# Minibinder design against a Dyella general stress protein

The target is a Dyella general stress protein containing an FMN-binding split barrel domain; the sequence here may be just one domain of it.

Target sequence: MTPHQYLEQARAIVANCELCFVLTPNDGEVNARVVQHLKVDDDLSVQFMTSRKTRKIRELTRAGSLSLTFLDEPGRSYVTLGGDAMVSDDPAVKEALWRETLRLWFPEGPHHPDVVAVTCRPRWIELWSLRRGIAPEPKGLNSIRLVQGSHGWETTVTSPPDAGEVHLLEPADVAETPSD

The site combines helices, loops and a short stretch of strand, and a 73-residue minibinder meets it with its second and third helices.

Starting binder: GRTERLSWAEFKAEFEAIRKRFENGEITEAELIALVHQLVVDFVETNNGDENMYDYMLDTNIVAVEKIIKAKQ

A model of the two together, with the target as the first chain:
Amino acid sequence: MTPHQYLEQARAIVANCELCFVLTPNDGEVNARVVQHLKVDDDLSVQFMTSRKTRKIRELTRAGSLSLTFLDEPGRSYVTLGGDAMVSDDPAVKEALWRETLRLWFPEGPHHPDVVAVTCRPRWIELWSLRRGIAPEPKGLNSIRLVQGSHGWETTVTSPPDAGEVHLLEPADVAETPSD
Amino acid sequence: GRTERLSWAEFKAEFEAIRKRFENGEITEAELIALVHQLVVDFVETNNGDENMYDYMLDTNIVAVEKIIKAKQ
Repeated sequence: MTPHQYLEQARAIVANCELCFVLTPNDGEVNARVVQHLKVDDDLSVQFMTSRKTRKIRELTRAGSLSLTFLDEPGRSYVTLGGDAMVSDDPAVKEALWRETLRLWFPEGPHHPDVVAVTCRPRWIELWSLRRGIAPEPKGLNSIRLVQGSHGWETTVTSPPDAGEVHLLEPADVAETPSD
Repeated sequence: GRTERLSWAEFKAEFEAIRKRFENGEITEAELIALVHQLVVDFVETNNGDENMYDYMLDTNIVAVEKIIKAKQ
């Protein structure tokens, strides 16, 4: 499968999702929360709207970046992506994303000064799918990774870092407490 | 506002009552959105919820309301 074909598969997986987790860097850790994504472009740039007063806005603004993860459980599929964060309070940008159900979050409407649009422009995309046969060796243990290179998207296969030997617990390793 | 803790069971019951009023034509789309907004705020505030609880409750209930509106069309 070419990088462009993988990108199309990732878009199809994301199109099956109504919600995503937005992940923001925070001092070497990651914070996450549920967000309704509003627009997904052909290059998998993702847009949503939120309040500028939230922790997520402070964190992604400070980092200049965010990640999103999408679970398509019926499809046994997921997409995770990350890249550059862009925050806009431009009225035209907010109007283009607006739908009236968002008054549930923003009862004053799209032009309230707290309302901002966030765009994630991905530098990397990871996907895995049993339904779509995107479960590379060994037997689906790795996802497919797309990375923006100088000549467009490039495909790699994710591997765990070399973390040394895995220690498995045996039943005898779980000893009873000694008596006093 | 509401001062007593709103349980999840009470939230669901009030949400269902709002949904039925909309489906029966007793309230408009705008009224459905406004009532669910207030119910979510009451639930989060009376449970001393944090920003993550607001994010979860607001966005999941937007999706739920969108489905209710679409199903009536």

At the outset, binder I33, V36, H37, L58, I62 and V65 gather around target L104, with L58 and I62 also touching target W105. Binder D55, E66 and K67 form salt bridges with target K56, R99 and E18, respectively.

Structures and outcomes alike are computed, not measured, with each effect drawn from a comparison of predicted interfaces. Each round makes substitutions in the best binder so far, called the parent sequence, and is judged against it.

## Round 1: D59->G

Were the binder to take on D59->G, the predicted result would be improved binding. In helix 3, D59 rests against target V35 and Q36 and hydrogen-bonds to the Q36 backbone, whereas glycine only grazes target L19 and W105. Binder N52 gains a hydrogen bond to the target A32 backbone, while binder Y56 and V63 lose contact with target V34 and Q36, respectively. Removing the side chain may let the helix settle more comfortably. G59 is carried forward.

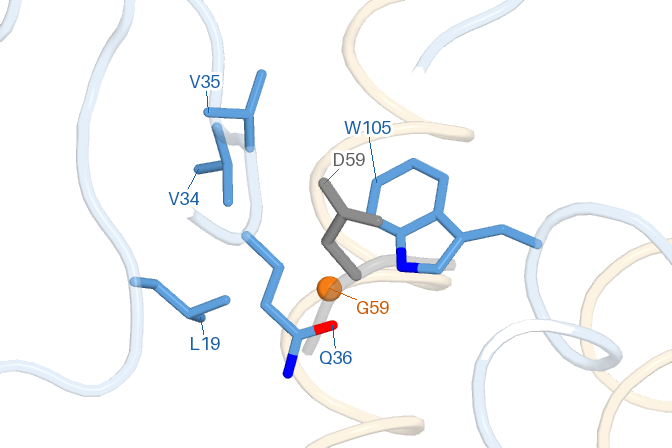
D59->G beside target L19, V34, V35, Q36 and W105, with the old side chain gray, the new one orange and target residues blue. These views use one predicted model apiece and draw its polar contacts as dashes; some don't hold up in repeat predictions, and the text doesn't count them.

## Round 2: I33->M, I62->F, E66->R

Should the binder carry I33->M, I62->F and E66->R, its predicted affinity will fall sharply. In helix 2, M33 adds contact with target E100. In helix 3, F62 reaches target Q36 but gives up L102 and W105. R66 abandons target Q36, R99 and T101 to pair with E18, which loses its bridge to binder K67. Both the hydrophobic and polar losses could matter, and the parent sequence stays.

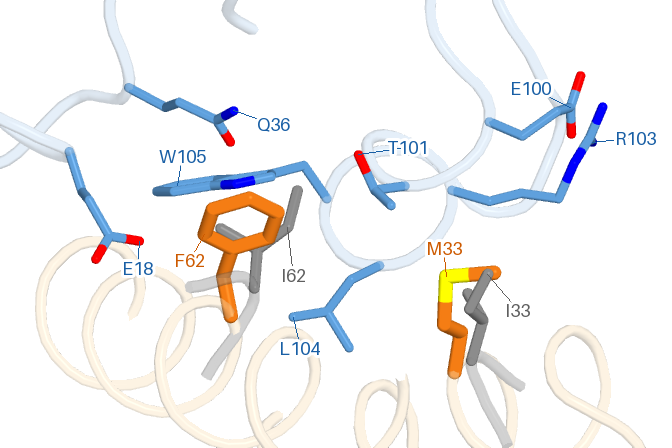
I62->F and I33->M, with target E18, Q36, E100, T101, R103, L104 and W105.

## Round 3: H37->R, L58->M

The sequence containing H37->R and L58->M is predicted to bind more tightly. In helix 2, R37 keeps histidine's contacts with target L104 and P107, including the hydrogen bond to the L104 backbone, and adds one to the W105 backbone. Arginine's reach and multiple donors suit backbone carbonyls. M58 lies against target L104 and W105 as leucine does, while binder I33 loses target T101. The new bond may explain the gain, but neither substitution is tested alone. Both enter the parent sequence.

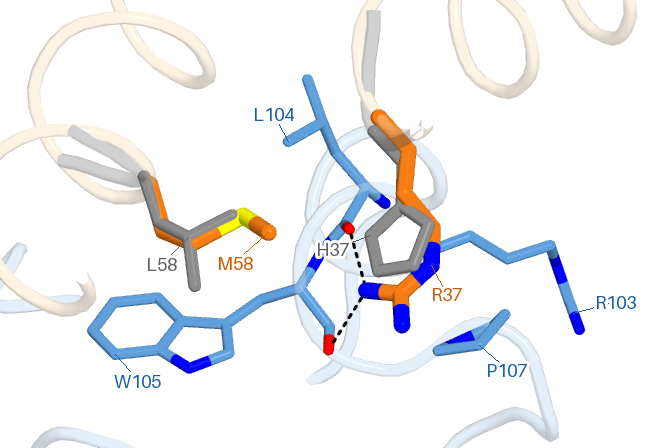
H37->R and L58->M, with target R103, L104, W105 and P107.

## Round 4: D55->R, V63->R

Were the binder to take on D55->R and V63->R, a large loss of binding would be expected. Binder D55 pairs with target K56 and touches R33 and W105, while binder V63 sits against target E18 and L19. The variant cannot be placed reliably, so its contacts are unknown. Repulsion from target K56 and R33 is plausible, as is crowding at binder position 63. Neither substitution is kept.

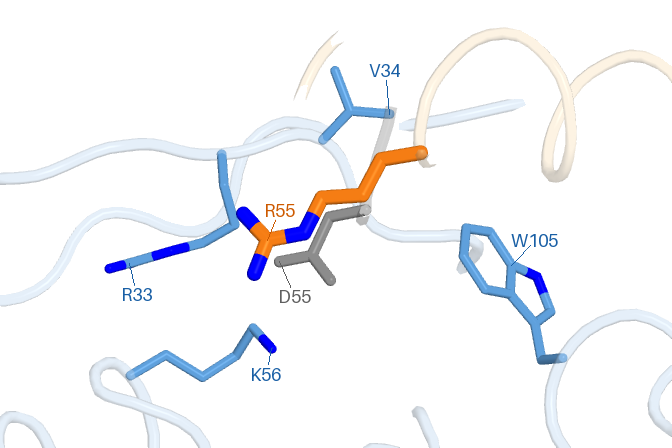
D55->R, with target R33, V34, K56 and W105.

## Round 5: I62->D, I69->N

Should the binder carry I62->D and I69->N, its modelled affinity will drop steeply. I62 nestles among target T101, L102, L104 and W105; aspartate hydrogen-bonds to Q36 and T101 but leaves the hydrophobic residues. Position 69 only skims target T101 either way. The binder shifts, separating its D55 from target R33 and its V65 from target L104. New hydrogen bonds apparently cannot replace the nonpolar packing. The parent sequence stands.

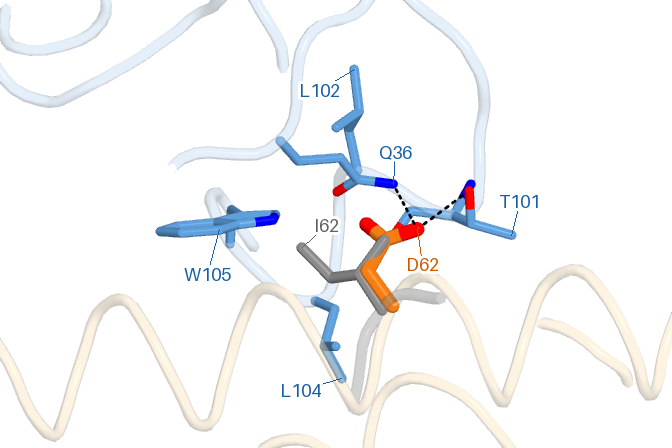
I62->D, with target Q36, T101, L102, L104 and W105.

## Round 6: R37->I

The sequence containing R37->I is predicted to bind far more loosely. No dependable bound arrangement emerges. Isoleucine's side chain cannot donate the hydrogen bonds that R37 makes to the backbone of target L104 and W105, which suggests that this position needs a donor, as histidine and arginine both provide. R37 stays.

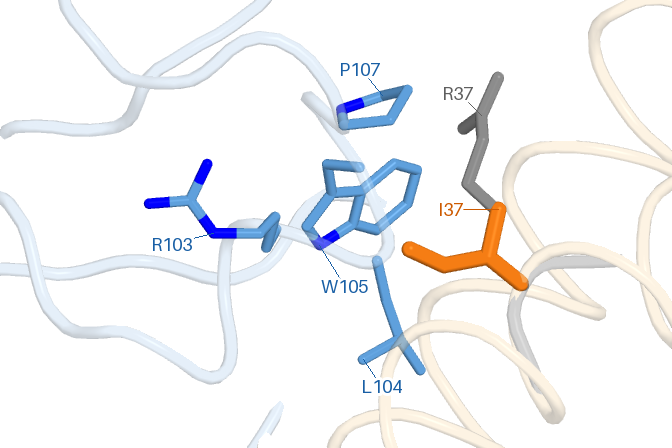
R37->I, with target R103, L104, W105 and P107.

## Round 7: N52->H

Were the binder to take on N52->H, the computed result would be much weaker binding. In helix 3, histidine preserves asparagine's hydrogen bond to the target A32 backbone, and also leans on target R33 and hydrogen-bonds to R55. These added contacts do not explain the loss. N52 is retained.

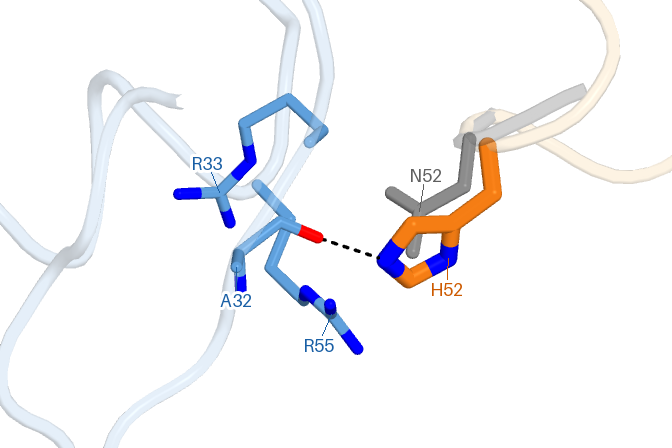
N52->H, with target A32, R33 and R55.

## Round 8: G59->L, T60->V

Should the binder carry G59->L and T60->V, its predicted affinity will fall. L59 fills space against target V34, V35, Q36 and W105, while position 60 still only brushes target L19. Binder Y56 regains target V34, but binder E51 and D55 lose packing against target R55 and R33, respectively, and N52 loses its bond to target A32. Bulk at 59 may prop the helix away, consistent with round 1, though V60 could contribute. Both are dropped.

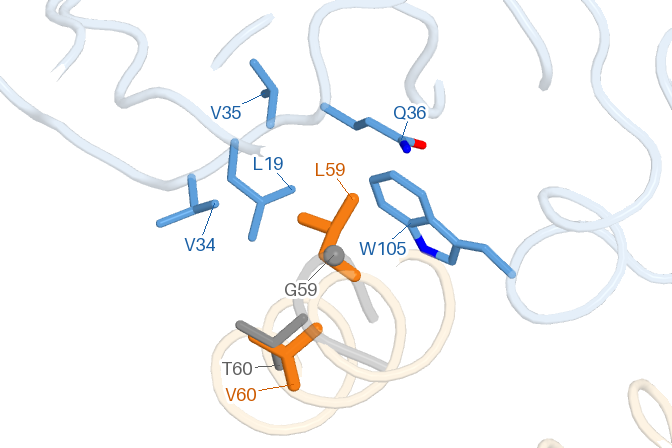
G59->L and T60->V, with target L19, V34, V35, Q36 and W105.

## Round 9: A13->R

The sequence containing A13->R is predicted to bind about as tightly as the parent sequence. Neither residue at this helix 1 position makes lasting contact with the target, which probably explains the indifference. Binder Y56 and V63 pick up target V34 and Q36 without evident benefit. A13 stays.

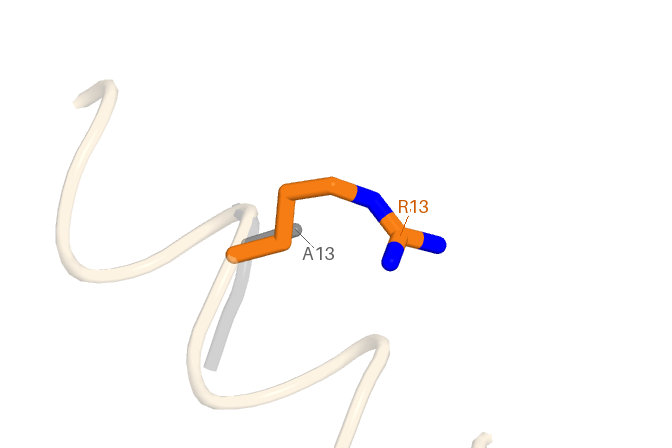
A13->R, with no target residue near enough to draw.

## Round 10: E66->L

Were the binder to take on E66->L, predicted binding would weaken greatly. E66 hydrogen-bonds to target Q36 and T101 and forms a salt bridge with R99; leucine keeps only the packing against T101. Binder I33 regains target T101, and binder V65 loses target L104. This lone substitution points to the carboxylate's polar network as important. E66 remains.

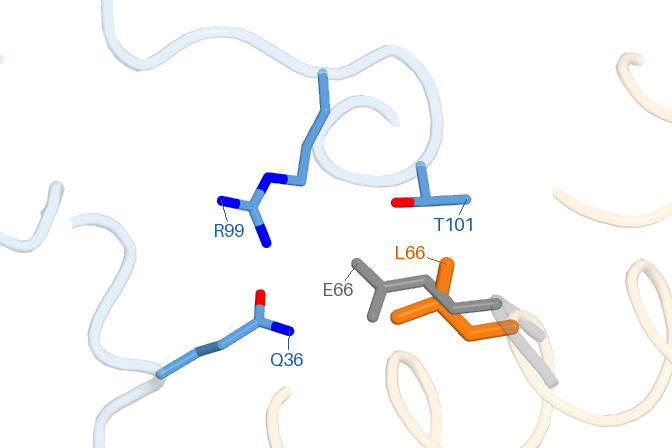
E66->L, with target Q36, R99 and T101.

## Round 11: N52->D

Should the binder carry N52->D, its modelled affinity will hold roughly steady. Aspartate trades the hydrogen bond to the target A32 backbone for contact with target R33 and a salt bridge with R55. An acid suits these basic neighbours, but gain and loss appear to cancel. The parent sequence keeps N52.

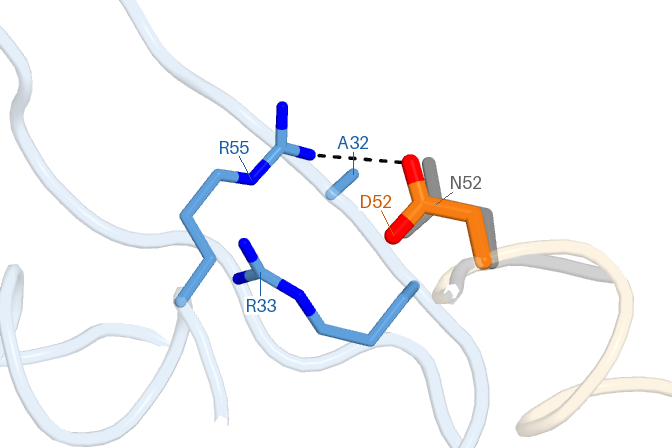
N52->D, with target A32, R33 and R55.

## Round 12: E51->K

The sequence containing E51->K is expected to bind much more loosely. In helix 3, E51 lies against target T54 and R55 and hydrogen-bonds to the R55 backbone. Lysine instead brings positive charge near target K56. Binder R37, N52 and D55 also lose their bonds to target W105, A32 and K56, respectively, suggesting that local repulsion disturbs the wider interface. E51 is kept.

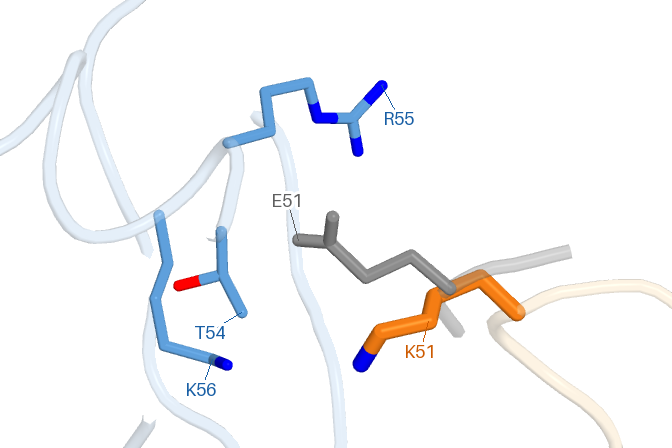
E51->K, with target T54, R55 and K56.

## Round 13: I33->F, Y56->H, T60->D

Were the binder to take on I33->F, Y56->H and T60->D, a large loss of binding would be predicted. F33 keeps target L104 but exchanges R103 for E100 and T101. H56 sits more fully against target V34, D60 remains at the fringe of target L19, and binder N52 gains a hydrogen bond to target R55. The contacts offer no clear explanation, and the parent sequence is unchanged.

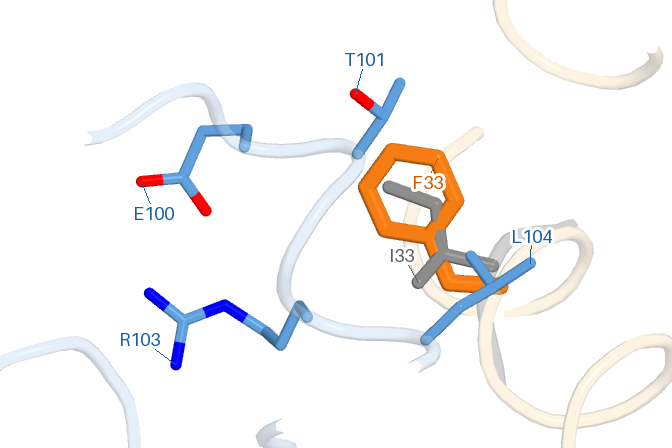
I33->F, with target E100, T101, R103 and L104.

## Round 14: I33->E, D55->I

Should the binder carry I33->E and D55->I, its computed affinity will fall sharply. Its placement is too uncertain to assign contacts. Glutamate puts a charge where I33 meets target R103 and L104, and isoleucine removes the acid that pairs with target K56. Either could be costly, and neither is adopted.

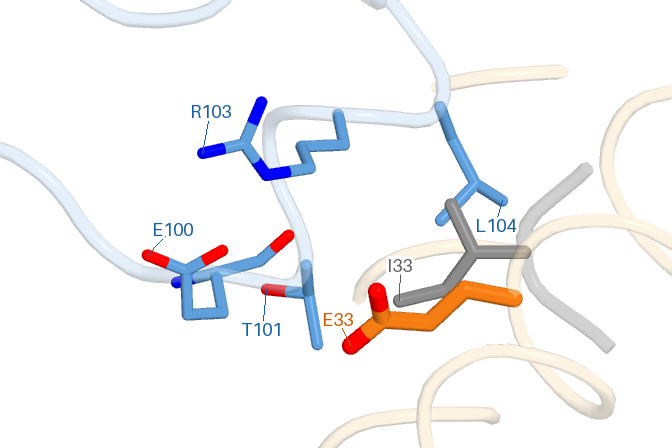
I33->E, with target E100, T101, R103 and L104.

## Round 15: E66->H

The sequence containing E66->H is modelled as binding far more weakly. Histidine hardly reaches target T101 and makes none of glutamate's bonds to Q36, R99 and T101. Polarity alone seems insufficient; glutamate's charge and reach probably both matter. E66 stays.

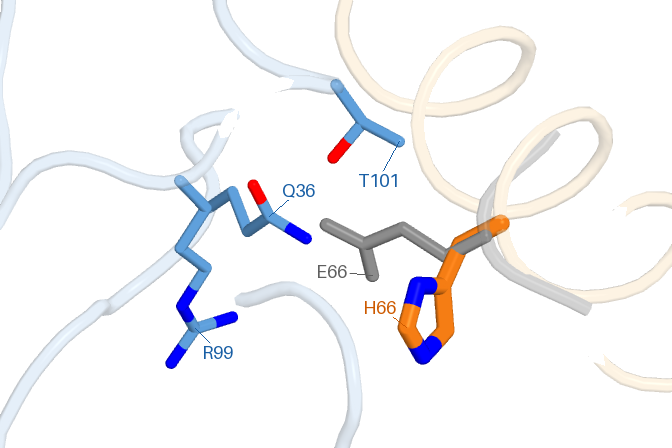
E66->H, with target Q36, R99 and T101.

## Round 16: I62->P, E66->R, K67->L

Were the binder to take on I62->P, E66->R and K67->L, the expected result would be a severe loss of binding. The variant has no trustworthy position on the target. Proline may distort helix 3 where it meets target L104 and W105, and the other substitutions remove the charges that pair with target R99 and E18. Their effects cannot be separated, and none is kept.

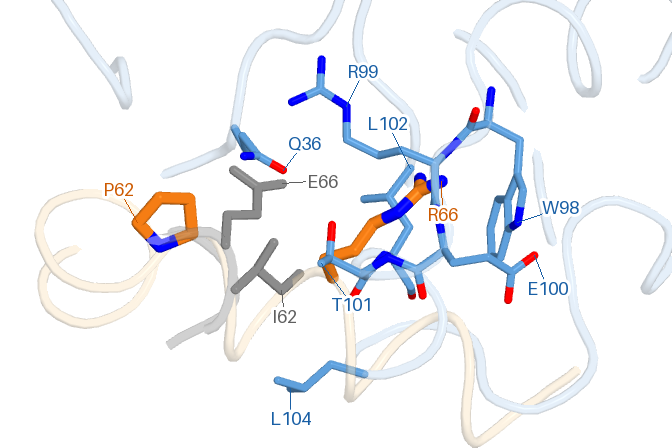
I62->P and E66->R laid onto the parent's pose, with target Q36, W98, R99, E100, T101, L102 and L104.

## Round 17: A9->E, N52->D, M58->F

Should the binder carry A9->E, N52->D and M58->F, its predicted affinity will rise. Position 9, in helix 1, has no stable target contact before or after. D52 again swaps the target A32 bond for R33 contact and an R55 salt bridge. F58 covers target L104 and W105, as methionine does. Binder I33, Y56 and V63 regain target T101, V34 and Q36, respectively. Since N52->D alone changes little, better aromatic packing at 58 is a reasonable guess, but no variant isolates it. All three are carried forward.

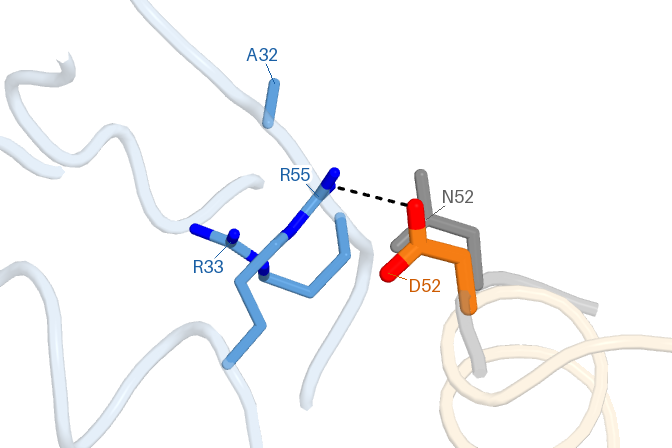
N52->D, with target A32, R33 and R55.

## The resulting design

The best design comes from round 17 and carries A9->E, H37->R, N52->D, L58->F and D59->G. Its interface is confidently modelled, and its predicted binding is far better than that of the starting binder.

Final binder: GRTERLSWEEFKAEFEAIRKRFENGEITEAELIALVRQLVVDFVETNNGDEDMYDYMFGTNIVAVEKIIKAKQ

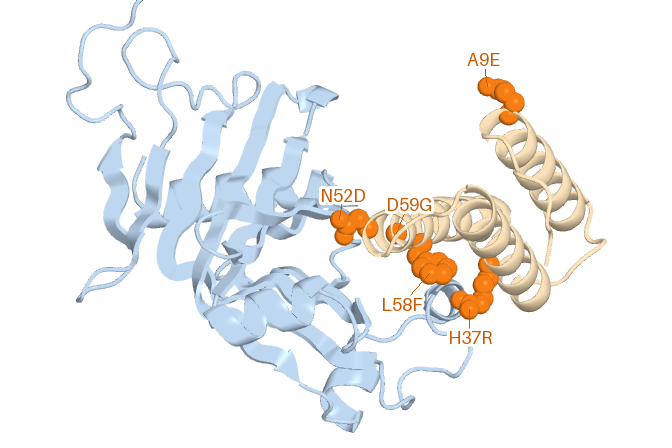
The whole final complex, with the target pale blue, the binder pale orange and side chains that differ from the start as orange spheres.

## What this target wants

The predictions favor a hydrophobic cluster around target L104 and W105, supplied by binder I33, V36, F58, I62 and V65. Beside it, they favor a hydrogen-bond donor at binder position 37, where arginine reaches the target backbone. Along helix 3, they favor glycine at 59 and glutamate at 66, which engages target Q36, R99 and T101. Acidic binder E51 and D55 suit the basic patch of target R33, R55 and K56, while binder position 52 accepts asparagine or aspartate. Binder V63 and K67 meet target E18, though neither is tested alone.

The clearest things to avoid in the binder are isoleucine at 37, lysine at 51, histidine at 52, and leucine or histidine at 66. Combined substitutions also argue, less directly, against bulk at 59 and against replacing I33, D55 or I62. Extra contacts alone do not ensure better predicted binding: the favored designs preserve both the hydrophobic cluster and the polar anchors on either side of it.